# A nanobody at the strand and helix surface of acireductone dioxygenase

The nanobody covers a surface of bilaterian acireductone dioxygenase made up of a strand, a nearby helix and the surrounding loops, where hydrophobic side chains lie among charged ones. Every judgment of binding comes from a predicted interface, so structures and outcomes alike are computed rather than measured.

Target sequence: MVWAWYMDDSCEDQRKPHRLQPEQPVTLEQLRALGVHSYTLDADNYETDPALAKIRKENNYTWMDIINIHKDTLPNYEEKLKIFYEEHLHLDDEIRYILEGSGYFDVRGKDERWIRISMQKGDLITLPAGIYHRFTLDENEQDVPELLPVLSGSAVHCSAFG

Starting nanobody: DVQLVESGGGLVQAGGSLRLSCAASGFTFRHTSMYWGRQAPGKGREWVSGISLDGEGAAYASSVKGRFTISRDNAKNTLYLQMNNLKPEDTALYYCVKPAFGLDGGRDVLRDDDYWGQGTQVTVSS

Modelled complex:
Amino acid sequence: MVWAWYMDDSCEDQRKPHRLQPEQPVTLEQLRALGVHSYTLDADNYETDPALAKIRKENNYTWMDIINIHKDTLPNYEEKLKIFYEEHLHLDDEIRYILEGSGYFDVRGKDERWIRISMQKGDLITLPAGIYHRFTLDENEQDVPELLPVLSGSAVHCSAFG
Amino acid sequence: DVQLVESGGGLVQAGGSLRLSCAASGFTFRHTSMYWGRQAPGKGREWVSGISLDGEGAAYASSVKGRFTISRDNAKNTLYLQMNNLKPEDTALYYCVKPAFGLDGGRDVLRDDDYWGQGTQVTVSS
């Protein structure tokens, strides 16, 4: 299950929680009001999971990839981590789904404040077209072996990394 | 070690057809989107087509759309390109490509750190 909160404005390590004091949690209903829908699915059986298949079919998410974010297997690892954390948007709806490990997906709220979404194995979020977002590893295990970017069947023109 | 071995190239007359195959090993093929790229004599590398890991999504360069069909067989770790209505402009060395990076889909982009096979020559005579 995802957990979300408004971020502080600290310039500390991006992998820290960045919770406000006192903490300002963000509910699933608040995320839904931004068009961000969350699910908890069976990541170990994603290939045959009818719940994932339903989400993909209902949203026309025809393109799917899996990425392992690990220092030893991801070429240009440090440069790519910086690119992941740059604020960006896409013209198509997207899925982010954690198959192993954990991480943070940040989204802009309606007041332009950053909302940090903590995601664990089995957590899936949909990101509506046009929402500003970014990704970072957290302070847990450094191996986030698989992220699953699922895009609509429309042509997508993203800036190439590097 | 990632290994990509292309086959099925050859000499064909304009309007003809060929089917390319790529045998993949050294990685979990069913978890990876795959591309076809090509390089014509004296030209840079060109992205031709891509397919999502489960085959549900496919994309094509405008120069081949409607004539080429990408497909995959995850049980056989094999990528395919069916090429119909071939033109002399399609003459090139055709490469099977495993993208090194796919967080944002990565489709229609060839990168220096992608994995490339040795290629199979396709020659289309007029």

Numbering runs sequentially along each chain and follows no antibody scheme. All mutations are in the binder. Each variant is built on and compared with the reference, the best design so far.

## CDR1 and CDR2 along the target strand

The model suggests that S52->T leaves affinity far lower than before. In CDR2, S52 hydrogen-bonds to the backbone of target T62 and rests against target W63. The threonine variant has no reliable placement, perhaps because its extra methyl group crowds the strand, and it is dropped.

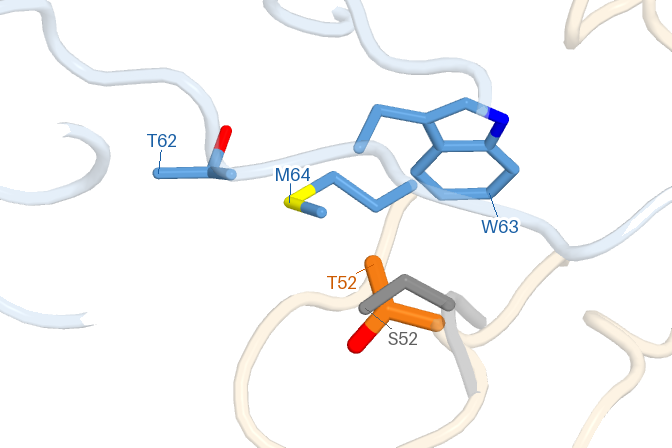
S52->T beside target T62, W63 and M64, with the old side chain gray, the new one orange and target residues blue. Here and below, any dashes link polar atoms that lie close in one sampled model; the discussion ignores those that don't recur across predictions.

For S33->R, predicted binding worsens greatly. The CDR1 serine lies against target W63 and hydrogen-bonds to target D65 through both side chain and backbone. Arginine could in principle pair with that aspartate, but no dependable complex emerges, suggesting too little room. The reference keeps serine.

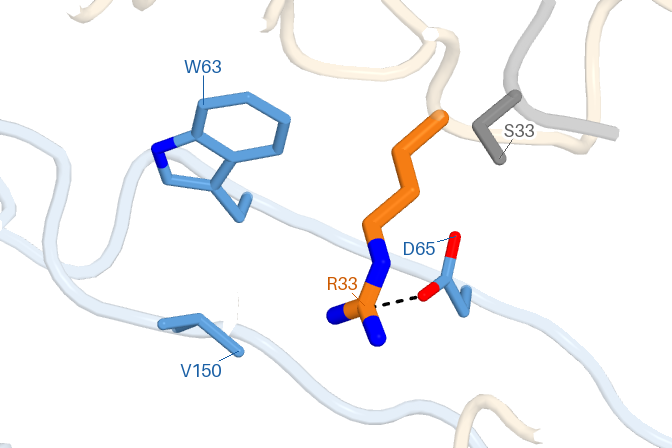
S33->R with target W63, D65 and V150.

The variant combining L53->F and R107->L is predicted to be a much weaker binder than the reference. Binder L53 pairs its backbone with target M64 and contacts target M64, D65 and I66. Binder R107 touches target W63 and L151 and hydrogen-bonds to the backbone of target S154. The variant's placement is uncertain and the two effects cannot be separated; neither mutation is kept.

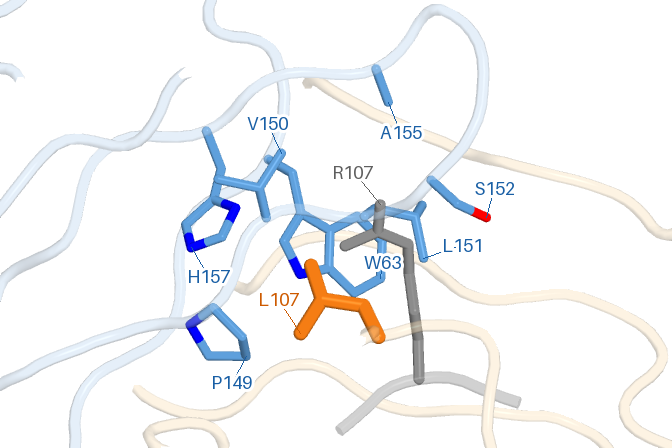
R107->L near target W63, L151, A155 and H157.

For H31->R, the predicted outcome is a gain of affinity. Like histidine, this CDR1 arginine hydrogen-bonds to target Y46 and lies against target I66, so its own contacts do not explain the gain. Elsewhere, binder V109 meets target F161, while binder S33 loses its backbone hydrogen bond to target D65. This variant becomes the reference.

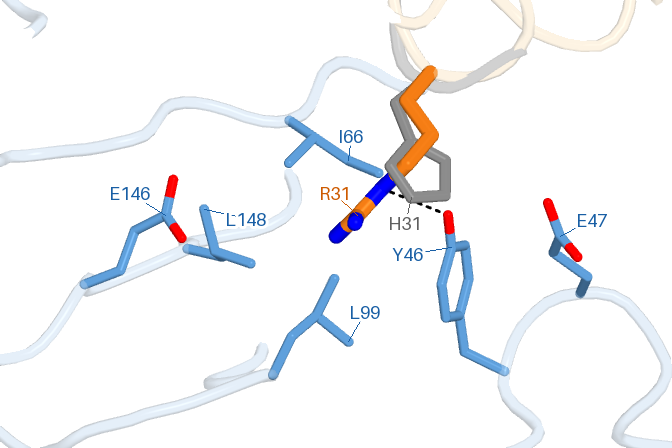
H31->R with target Y46, E47 and I66.

## CDR3 and the CDR2 turn

Computed binding with G105->T and D113->L worsens sharply. In CDR3, G105 has a backbone hydrogen bond to target H157, whereas threonine makes no lasting contact. Binder D113 hydrogen-bonds to target N76 and forms a salt bridge with target K80; leucine only grazes the asparagine. Losing these polar links plausibly matters, though each mutation's share is unknown. Both are discarded.

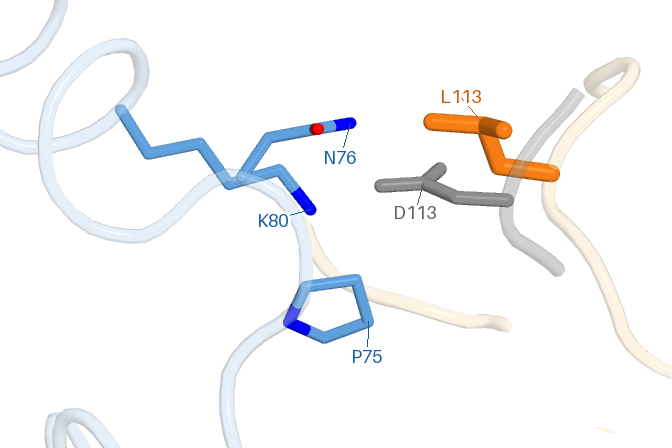
D113->L beside target P75, N76 and K80.

The model suggests that R107->L alone lowers affinity. The arginine, which now lies against target H157, gives way to a leucine touching target W63 and A155. Binder S52 also loses its hydrogen bond to target T62, and binder V109 leaves target F161. The new hydrophobic contacts apparently do not compensate, and arginine stays.

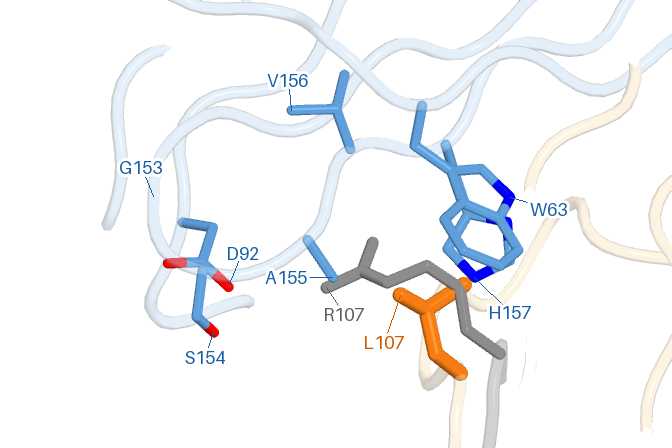
R107->L among target W63, A155 and H157.

When E56->I and A100->S are made together, predicted binding improves. Binder E56 only brushes target R56 and T62, whereas isoleucine settles against the threonine. At binder position 100, a marginal contact with target K80 becomes a hydrogen bond. The nanobody shifts, and its V109 loses contact with target F161. The added packing, the new hydroxyl or both may be responsible, and both mutations enter the reference.

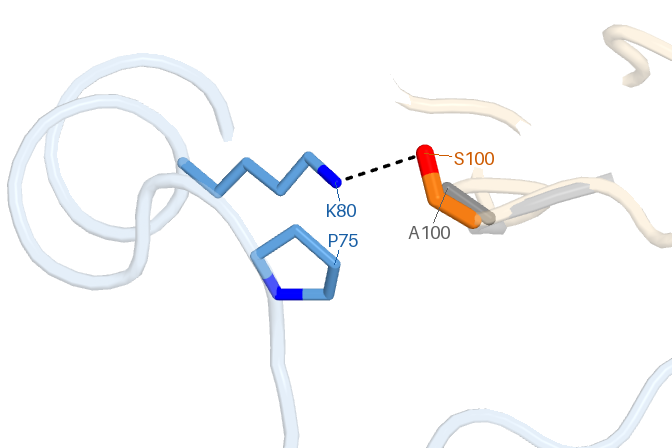
A100->S beside target P75 and K80.

The L53->D variant is expected to bind far more weakly than the reference. Leucine covers target M64, D65 and I66, while the aspartate variant cannot be placed with confidence. A likely reason is that it removes nonpolar surface and puts a negative charge near target D65. Leucine is retained.

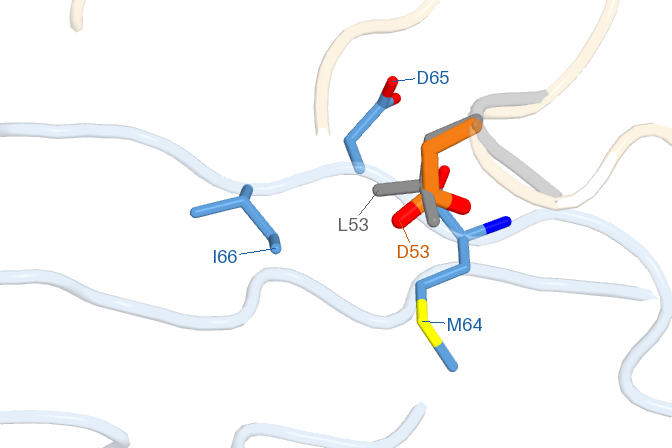
L53->D laid onto the earlier design's pose, with target M64, D65 and I66.

For D108->G, the prediction is a gain of affinity. Neither residue makes a lasting target contact from this CDR3 position. The nanobody shifts, however: its R31 regains a hydrogen bond to target Y46, and its R107 leaves target W63. The benefit is presumably indirect, through loop flexibility or the removal of a charge. G108 is carried forward.

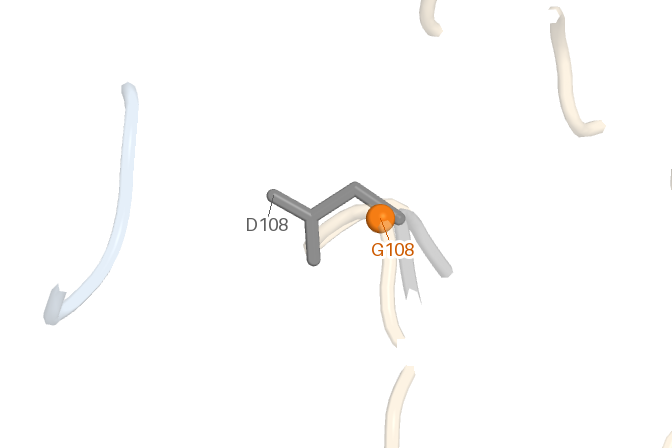
D108->G, with no target residue close enough to be drawn.

Modelled binding with I56->S and G57->V worsens greatly. In the reference, both positions engage target T62, I56 by packing and G57 by a hydrogen bond between backbones. The variant finds no reliable position. Serine offers less nonpolar surface and valine may distort a turn suited to glycine, but neither effect is isolated. The reference is unchanged.

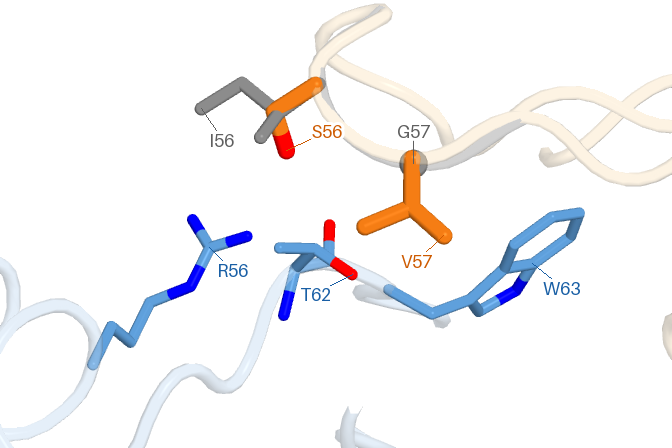
I56->S and G57->V laid onto the earlier design's pose, with target R56, T62 and W63.

## CDR3 around target W63 and the helix

The model suggests that R107->L, made in the current reference, leaves affinity lower than before. Here arginine forms a salt bridge with target E94, which leucine trades for contact with target W63 and V156. Arginine is preferred in two backgrounds with different partners, so its reach and charge may matter more than any one pairing. It is retained.

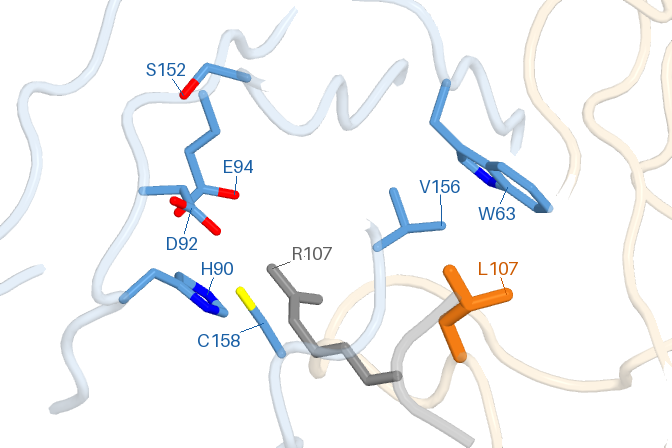
R107->L with target W63, E94 and V156.

With F101->R, predicted binding worsens. The phenylalanine ring sits on target K80, I83 and F84 in the helix, while arginine scarcely reaches the lysine. A positive side chain seems poorly matched to a hydrophobic patch with a positive charge at its edge. Phenylalanine stays.

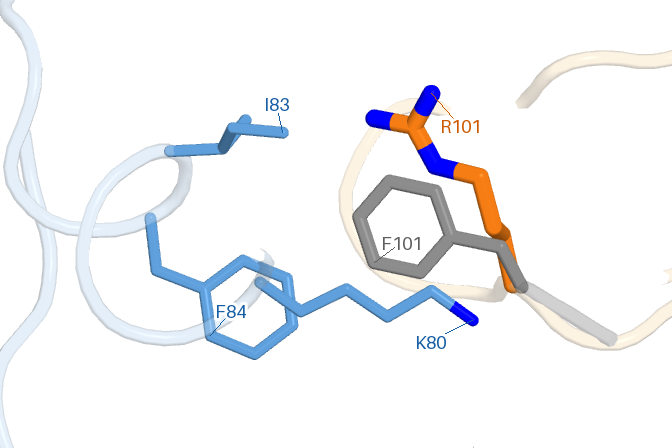
F101->R against target K80, I83 and F84.

The G106->P variant is about level with the reference in predicted binding. Glycine only skims target W63, whereas proline contacts target W63 and L151, and binder R107 picks up target H157. The extra contacts bring no clear benefit, possibly because proline also constrains the loop. The mutation is not adopted.

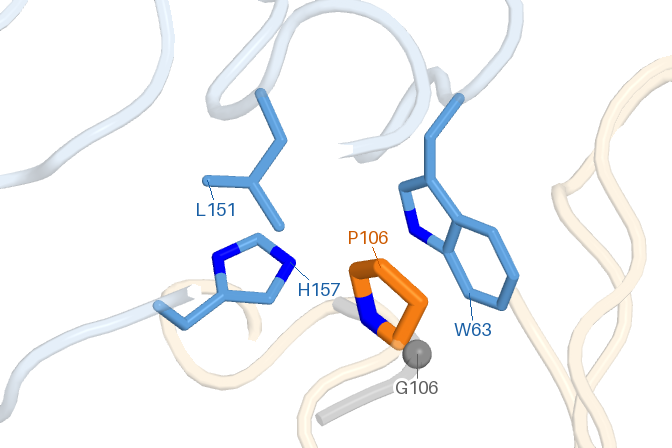
G106->P near target W63, L151 and H157.

## The target strand and the adjoining loop

For L53->Y, the predicted outcome is a large loss of affinity. Tyrosine still touches target M64 and I66 and reaches target Y46, while binder Y35 meets target W63. However, the backbone hydrogen bond to target M64 and the contact with target D65 disappear. The larger ring may push CDR2 out of its pairing with the strand. The reference keeps leucine.

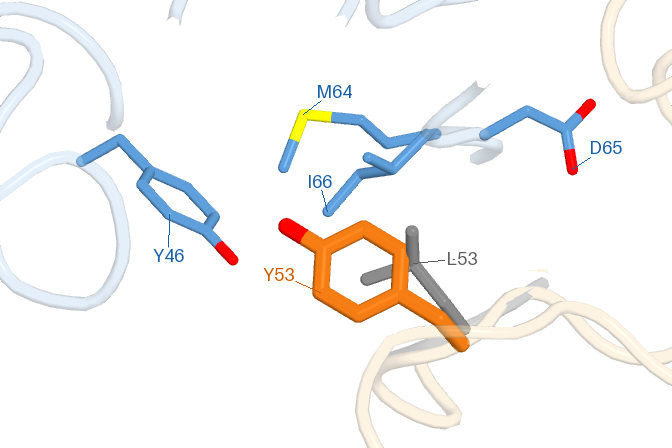
L53->Y with target Y46, M64, D65 and I66.

Computed binding with S33->G worsens. Serine rests against target W63 and hydrogen-bonds to target D65, whereas glycine keeps only a faint contact with the aspartate. Taken with the arginine variant, this suggests a site suited to a small hydrogen-bonding side chain. Serine remains.

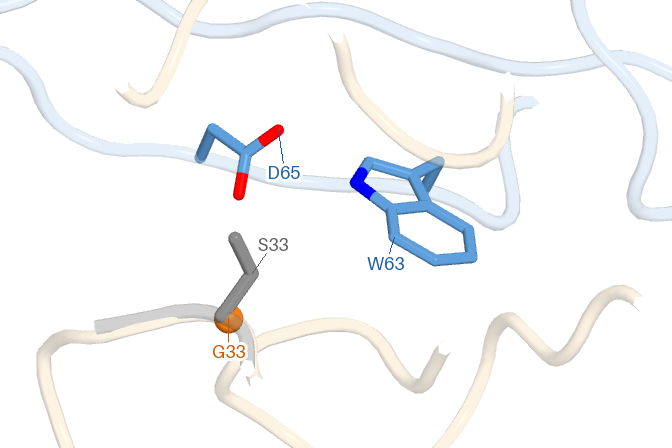
S33->G beside target W63 and D65.

The model suggests that I56->G with S100->A lowers affinity. Glycine gives up most of isoleucine's contact with target T62. Alanine loses serine's contact with target P75 and its hydrogen bond to target K80. Binder F101 gains target I67, but binder D113 loses its hydrogen bond to target N76. The result agrees with the earlier gain at these two positions, again without separating them, and neither mutation is kept.

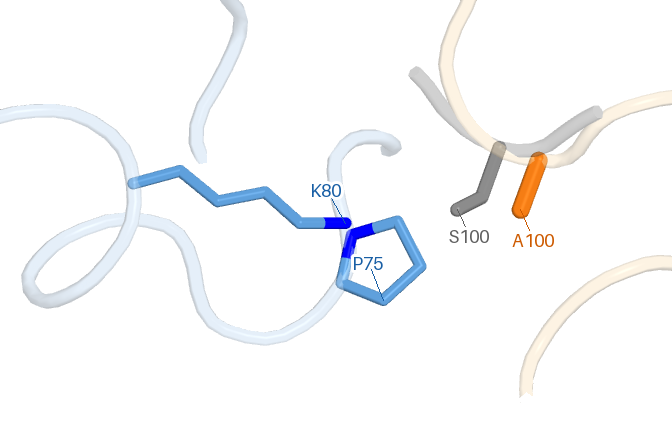
S100->A beside target P75 and K80.

## The whole interface

The best design carries H31->R, E56->I, A100->S and D108->G. It is predicted to bind far better than the starting nanobody, and its interface is modelled with confidence.

Final nanobody: DVQLVESGGGLVQAGGSLRLSCAASGFTFRRTSMYWGRQAPGKGREWVSGISLDGIGAAYASSVKGRFTISRDNAKNTLYLQMNNLKPEDTALYYCVKPSFGLDGGRGVLRDDDYWGQGTQVTVSS

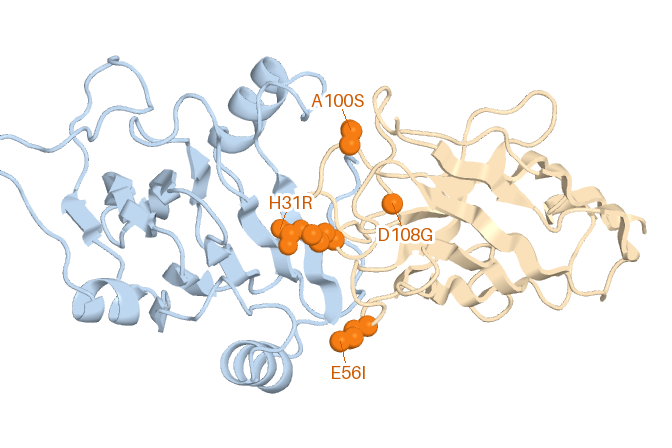
The final complex, with the target pale blue, the binder pale orange and side chains that differ from the start as orange spheres.

The predictions favor a binder whose CDR2 backbone pairs with target T62 and M64. Along this strand they prefer small residues at binder S33, S52 and G57, and a moderately sized aliphatic side chain at binder L53 and I56, although the evidence for positions 56 and 57 comes from paired mutations. Nearby, arginine is preferred to histidine at binder position 31, and binder R30 and D54, never varied, form salt bridges with target E47 and R56, respectively.

In CDR3, the favored design places hydrophobic F101 and L103 against target F84 and directs polar S100 and D113 toward target K80. It also keeps a long, positive side chain at binder position 107 and glycine at 108. The predictions argue against added bulk at binder positions 33 and 52, glycine at 33, aspartate or an aromatic ring at 53, arginine at 101, and trading charged CDR3 contacts for leucine.